The target was the PD-(D/E)XK endonuclease-like domain-containing protein from Caenorhabditis.

Target sequence: MTLGTNTHSRVEEMLKTGHDESSLTQLIDSVKNIAIKNYMKSALPVILKIQHPETSVCEKSVRHPTLAYQGRFDAVVQYKNNWCILDWKTSPAQSTFSKQGEESLSYLTYVRQLAAYASAFNHDHRHQSYPIVKQGLLVSLKEDGTPAEVYEIPEDGLEQTLEDVKSKLKEFWAKVMSTDLNNIDFAYRP

Starting minibinder: MLRLARLAREIMLENPGYVNPFPFGPELVDFVYEKLRERGEDYSREEVRFVLDKLEPAFKPQF

Backbone model:
């Protein structure tokens, strides 16, 4: 498993622990990998602001029946009285999400993913018992353990971004159909 | 691997609702693997993952 995958698993364990700070502290202290431990410390303030965190939906597949795609989201959580789709980011750096966030190509890519997954979640019959997700959260975990930066994407932001997603889907399938596979190097390199 | 790449693309085109156009994840590997087995193809999951990793940047460099 990668560092990112292991971190996601541990942060999801923190969600399921709930707001019992003694149990959360013990969970963090039990982790030997210092990078994962620091990401967990970075996540802790956000975990404490998520409402009823043990009821969060984690690591589920979504499929959009009409726009035709699938994905797997990190979490659906209740935050500031809203149901939000959440993505944990463990980028080492500086995230180009700094205080301005919005103009970053990485930011736009992640917001498109959140918009796609929120729409798919809301249209997927497998999740119809859950409330409608209208907002997004990008949570940039810090490898030094300092509090994560939280980027809230409001409902109209996700709605506008979904139109971009539709355009990108058309581009994707055009490339799938038009790519000359003979020009790709498939040499296996162990 | 070119034959596998052609089959994987064909499977994706036949089943767009099972394709993840964001990161190609393990779900797509599993789906393509299962569809190949249904066709009687004996490729491993590792081979499918390798081919999909090669196809991903060709299909979505700007996503």
């Amino acid at each position: 498993m990668t560092l990112g995958t292991n971190t996601h698993s541990r942060v999801e364990e923190m969600l399921k622990t709930g707001h019992d700070e003694s149990s959360l502290t013990q969970l963090i202290d039990s982790v030997k990998n210092i990078a994962i431990k620091n990401y967990m410390k970075s996540a802790l303030p956000v975990i404490l602001k998520i409402q009823h965190p043990e009821t969060s939906v984690c690591e589920k597949s979504v499929r959009h029946p009409t726009l035709a795609y699938q994905g797997r989201f990190d979490a659906v959580v209740q935050y500031k009285n809203n149901w939000c789709i959440l993505d944990w980011k463990t980028s080492p750096a500086q995230s180009t999400f700094s205080k301005q966030g919005e103009e970053s190509l990485s930011y736009l890519t992640y917001v498109r993913q959140l918009a796609a997954y929120a729409s798919a979640f809301n249209h997927d019959h497998r999740h119809q018992s859950y409330p409608i997700v209208k907002q997004g959260l990008l949570v940039s975990l810090k490898e030094d353990g300092t509090p994560a930066e939280v980027y809230e994407i409001p409902e109209d932001g996700l709605e506008q971004t979904l139109e971009d997603v539709k355009s990108k889907l058309k581009e994707f399938w055009a490339k799938v159909m038009s790519t000359d596979l003979n020009n790709i190097d498939f040499a296996y390199r162990p | 691997m070119l034959r596998l790449a052609r089959l994987a693309r064909e499977i994706m085109l036949e089943n767009p609702g099972y394709v993840n156009p964001f990161p190609f994840g393990p779900e797509l590997v599993d789906f393509v693997y299962e569809k190949l087995r249904e066709r009687g193809e004996d490729y491993s999951r590792e081979e499918v993952r390798f081919v999909l990793d090669k196809l991903e940047p060709a299909f979505k460099p700007q996503f």

All structures and effects on binding described here were computed by a prediction model, and none was measured in a laboratory.

Step 1 tried P21V and L55V, which, from what the model said, likely diminished binding. The binder's loop residue P21 had rested against the target's Y69, L169 and F172, whereas valine only grazed Y69 and Q70. The neighbouring binder residue N20 also lost its hydrogen bond to target Y117. In helix 3, V55 still met target F186 and added I184, so the loop seemed the likelier cause. The starting design remained the current lead.

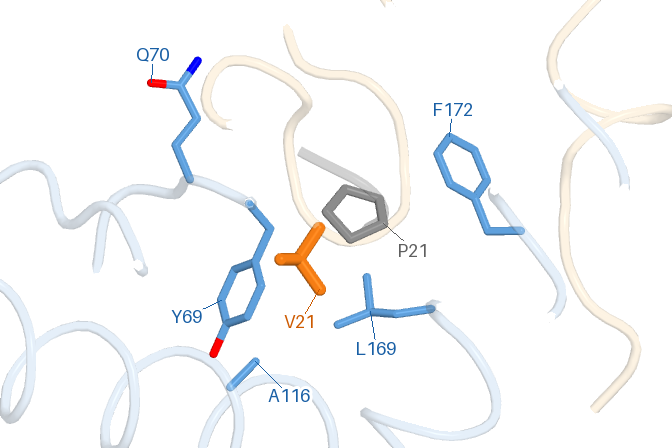
P21V is shown with the old side chain in gray, the new one in orange, and target residues, including Y69, L169 and F172, in blue. Only one of the repeated predictions is pictured each time, with dashes for its possible hydrogen bonds; the discussion ignores those that don't recur across predictions.

Step 2 combined V19Y, F24Y and F63Q, with the predicted effect that binding got neither stronger nor weaker. Y19 gave up valine's packing against the target's F172 and W173 but kept the backbone hydrogen bond to Q70. Y24 stayed on target F172, while Q63 left K168 to contact L105 and hydrogen-bond with R112. None of these mutations was kept.

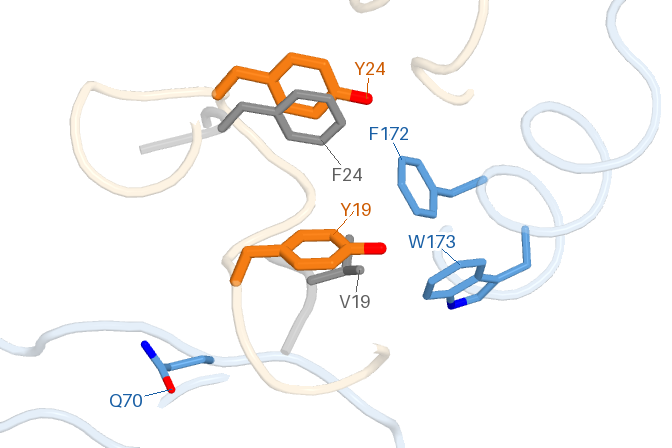
V19Y and F24Y are shown with target Q70, F172 and W173.

Step 3 introduced Y18F, E27N and F50V, which seemed to hurt predicted binding. In helix 2, neutral N27 lost the salt bridge to target R72. In helix 3, the small V50 no longer reached target F186, A187 and Y188. F18 shifted from target R63 to Q70. Either loss at 27 or 50 could have mattered, and the set was dropped.

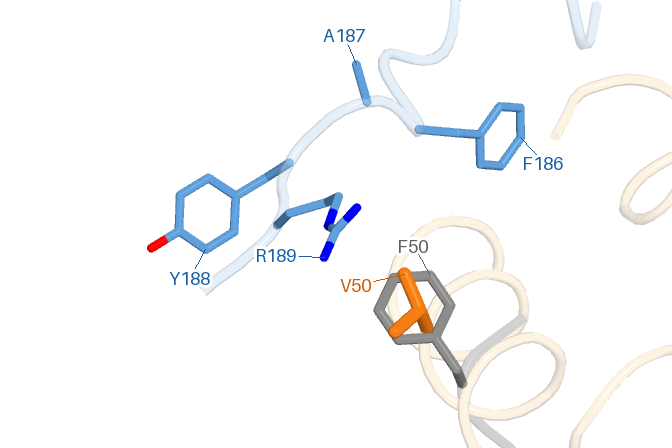
F50V is shown with target F186, A187, Y188 and R189.

Step 4 made A58E and F59T in helix 3, and relative to the current lead they greatly weakened the predicted association. The model could not place this variant reliably, so its contacts were unknown. A58 had touched target I184, and F59 had covered F172, V176, T179 and L181. A small, polar threonine plausibly left that largely hydrophobic patch unfilled, although the glutamate's share could not be separated here.

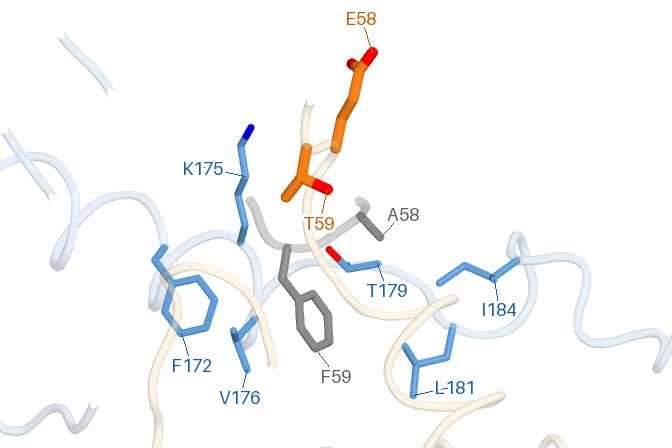
F59T and A58E, laid onto the earlier design's pose, are shown with target F172, V176, T179, L181 and I184.

Step 5 gave the binder N20S, L28T and F50L, and its engagement with the target was predicted to be preserved. S20 lost the hydrogen bond to target Y117, T28 only brushed Q70, and L50 left the F186 to Y188 stretch. Neither that bond nor the ring at 50 therefore appeared essential. The current lead stayed in place.

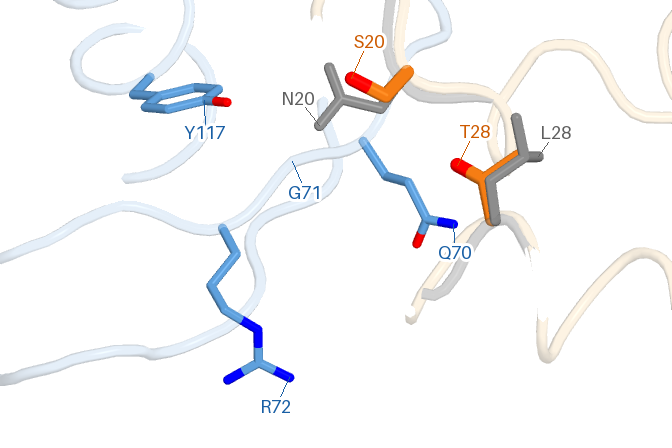
N20S and L28T are shown with target Q70, R72 and Y117.

Step 6 paired N20S with Q62D, which, according to the model, likely had no effect on binding. S20 lay against target Q70 without bonding to Y117. In the binder's tail, where Q62 had made only slight contact, D62 formed backbone hydrogen bonds to target K168 and E171 and a salt bridge with K175. Its charge also sat near E171, which may have offset the gain. The pair was not kept.

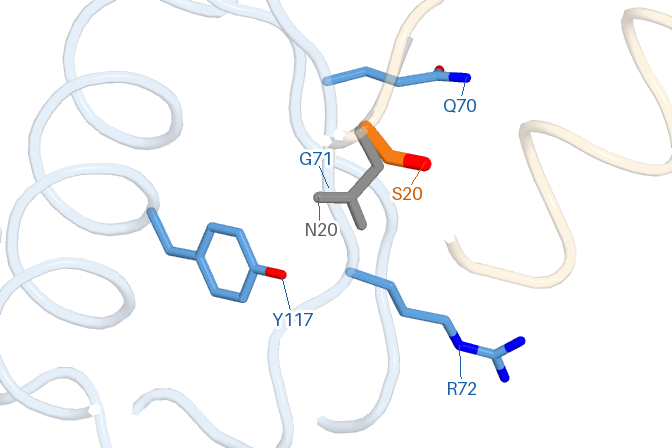
N20S is shown with target Q70, G71 and Y117.

Step 7 tested R6H, G17Y and Q62D, and the predicted effect was that binding got weaker. H6 in helix 1 still met target L181, and D62 now only skimmed K168. Y17 spread over target R63, P65, T66 and A68, while binder P16 lost A68. Replacing a flexible glycine may have strained the loop despite the added contact, but no mutation was isolated and none was kept.

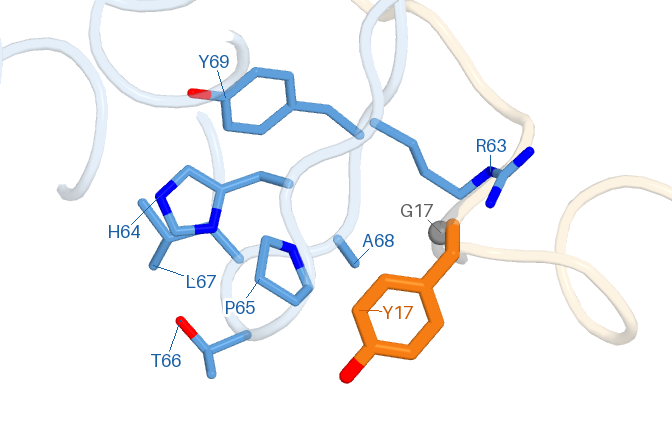
G17Y is shown with target residues R63 through Y69.

Step 8 brought in F50R and P61E, which seemed to do nothing to predicted binding. Neither new side chain held a stable contact: F50's packing on target F186 to Y188 disappeared, as did P61's light touch on K175. Binder L2 also came off target F186. Position 50 again looked tolerant, and the current lead was unchanged.

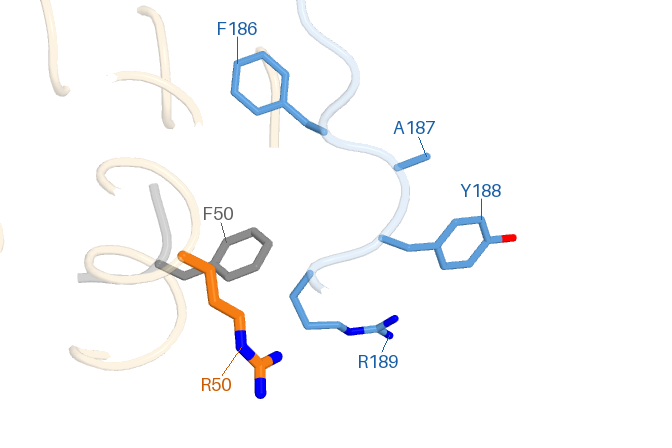
F50R is shown with target residues F186 through R189.

Step 9 made V51A and F59L, which did not appreciably alter the predicted association relative to the current lead. Position 51 stayed at the fringe of target F186. L59 held on to target V176 and T179 but lost F172 and L181. Compared with the threonine of step 4, this suggested that a sizeable hydrophobic side chain sufficed at 59, even without a ring. The pair was not adopted.

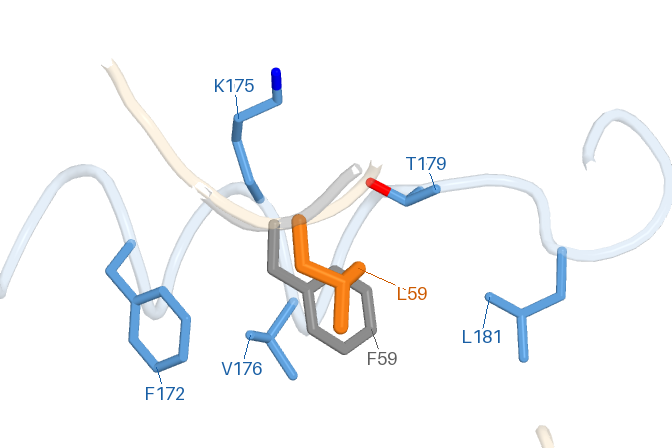
F59L is shown with target F172, V176, T179 and L181.

Step 10 gave the binder G17S and V19S, and its engagement with the target was expected to be severely impaired. S17 gained a firmer contact with target R63. S19 kept target W173 but lost F172 and the backbone hydrogen bond to Q70, and binder N20 let go of Y117. The tolerated Y19 had kept that backbone bond, so its loss was a plausible cause, as was replacing G17. Both mutations were discarded.

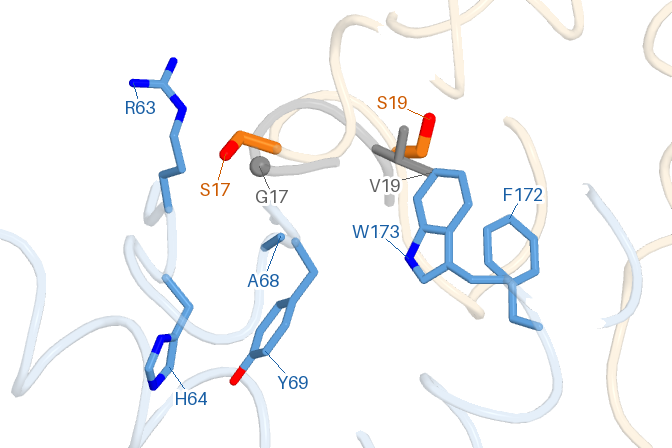
V19S and G17S are shown with target R63, A68, F172 and W173.

Step 11 combined M1L, E27N and L55I, which, going by the model, likely diminished binding sharply. L1 and I55 both kept target F186, and I55 added I184. N27 again lost the salt bridge to target R72, while binder N20 lost Q70 and Y117 and binder M12 lost W173. Having also appeared in step 3, E27N was a suspect, though it was never tested alone. The set was dropped.

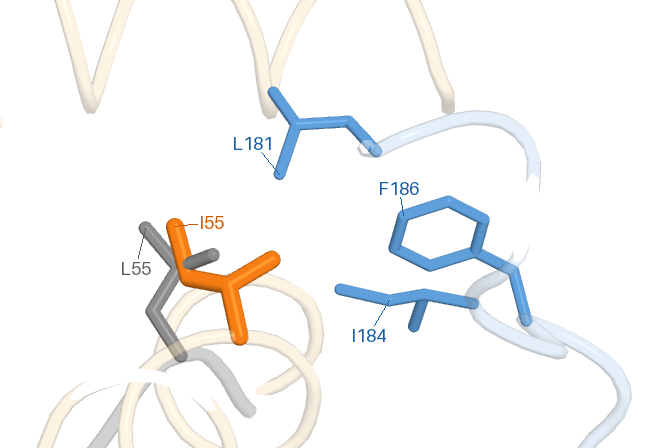
L55I is shown with target L181, I184 and F186.

Step 12 tried M1I, F50R and A58Q, with the computed effect that binding got weaker. I1 lost methionine's contact with target F186, and binder L2 left it too. R50 retained only target Y188, while Q58 stayed on I184. Step 8 had tolerated F50R and the same L2 loss, which pointed tentatively to position 1 or 58. The starting design was still the current lead.

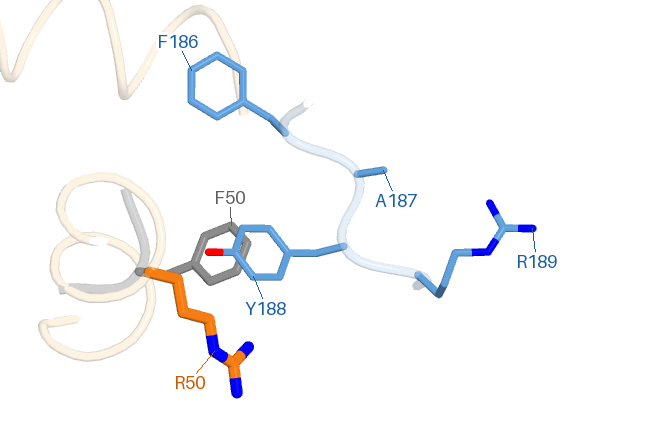
F50R is shown with target F186, A187, Y188 and R189.

Step 13 introduced Y18R and F63I, which seemed to help predicted binding. R18 lay against target R63, as tyrosine had, despite their like charges, and gained a backbone hydrogen bond to Q70. I63 moved from target K168 to L105, a natural partner for an aliphatic side chain, and the backbone of binder Q62 bonded to E171. Either mutation could have supplied the gain. Both were carried forward in the new current lead.

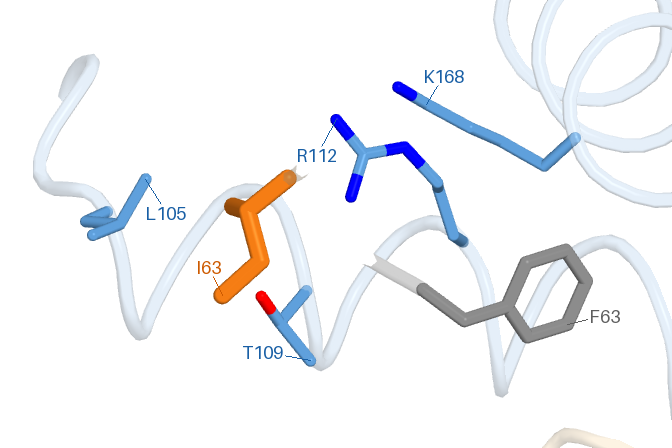
F63I, with the old binder laid onto the new pose, is shown with target L105, R112 and K168.

Step 14 made V19P, N20M and F22M, which greatly weakened the predicted association relative to the current lead. Proline has no amide hydrogen to donate, and P19 lost the backbone bond to target Q70 along with packing on F172 and W173. M20 touched target Y69 and Q70 but lacked asparagine's hydrogen bonds. F22 had nestled among target Y69, A116, V165 and L169, whereas methionine merely brushed Q70 and L169. The loop seemed to have lost its seat, and the set was dropped.

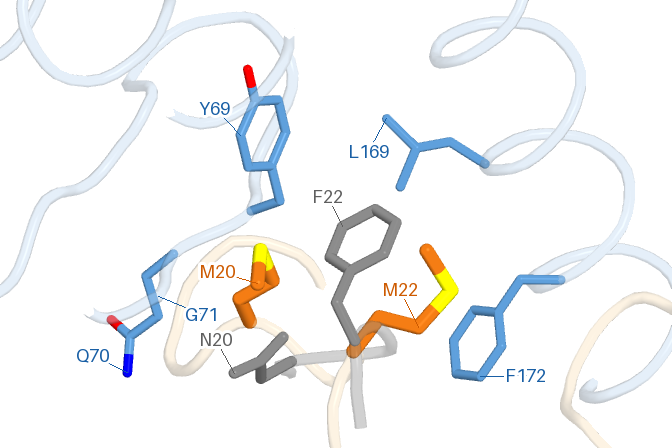
F22M and N20M, with the old binder laid onto the new pose, are shown with target Y69, Q70 and L169.

Step 15 gave the binder N20D and K60R, and its engagement with the target was expected to be preserved. D20, similar in shape to asparagine, lost the bond to the backbone of target Q70 but kept the one to Y117. R60 bonded to target K175 through its backbone, just as lysine had. The current lead stood.

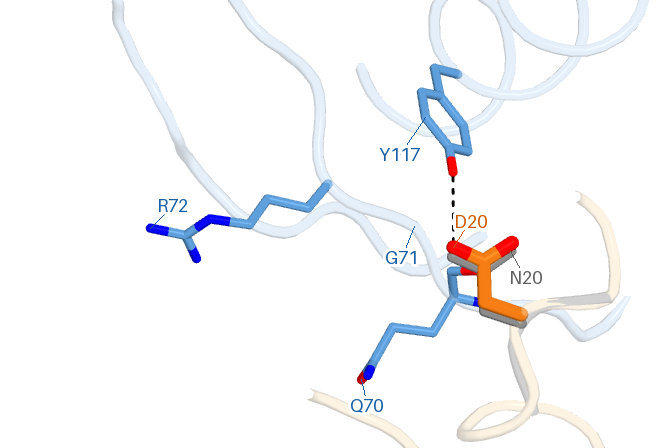
N20D is shown with target Q70, G71 and Y117.

Step 16 tested R6E, Q62Y and I63M, which, by the model's account, likely had no effect on binding. E6 still touched target L181 despite the charge reversal. Y62 lost the backbone bonds to target K168 and E171, and M63 moved from L105 to K168. The tail apparently accepted several arrangements, and these mutations were not kept.

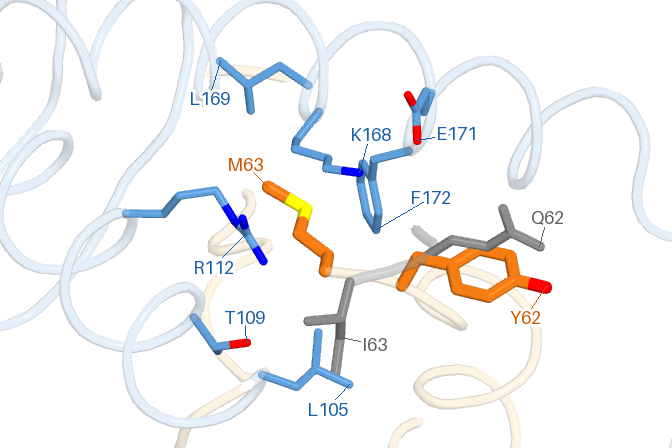
Q62Y and I63M are shown with target L105, R112, K168 and E171.

Step 17 combined P23Y, A58E and I63M, and the predicted effect was that binding got stronger. Y23 made no lasting contact where proline had grazed target Q113, but its neighbour, binder F22, gained target R112. E58 settled against target I184, which alanine had only brushed, and M63 stayed on L105. These modest shifts did not clearly explain the gain, though glutamate's acceptance at 58 made F59T the likelier culprit in step 4. All three mutations were kept.

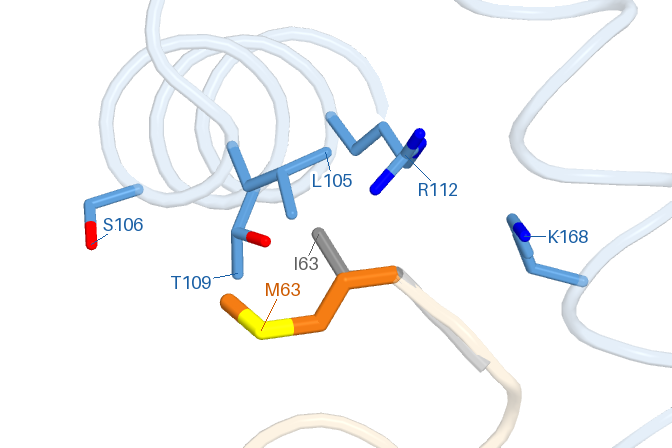
I63M is shown with target L105, T109, R112 and K168.

That variant was the best design overall, with a confidently modelled interface and better predicted binding than the start, from which it differed by Y18R, P23Y, A58E and F63M.

Final design: MLRLARLAREIMLENPGRVNPFYFGPELVDFVYEKLRERGEDYSREEVRFVLDKLEPEFKPQM

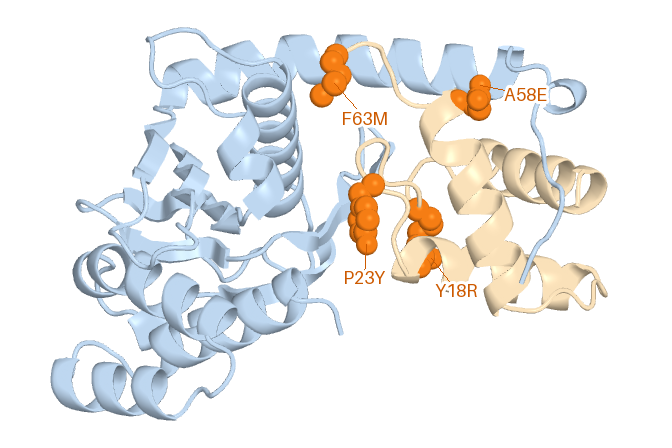
The final complex is shown with the target in pale blue, the binder in pale orange, and side chains that differ from the start as orange spheres.

The predictions favored a binder whose loop stayed seated on the target, with a backbone bond from position 19 to target Q70, proline at 21 against L169 and F172, and phenylalanine at 22 near A116 and V165. They also favored a sizeable hydrophobic residue at binder position 59 over target V176 and T179, an acid at 27 facing R72, and nonpolar side chains at 1, 2, 5 and 55 around F186. The binder's R9, M12 and L13 lay along the target's W173 to L181 region but were never varied.

Binder position 20 accepted small polar residues, while 50 and the tail were permissive. The gains came with arginine at 18, tyrosine at 23, glutamate at 58 and an aliphatic residue at 63 on target L105. The predictions argued against replacing G17, P21, F22 or E27, against serine or proline at 19, and against threonine at 59. Because every mutation was tested alongside others, each of these preferences remained an inference.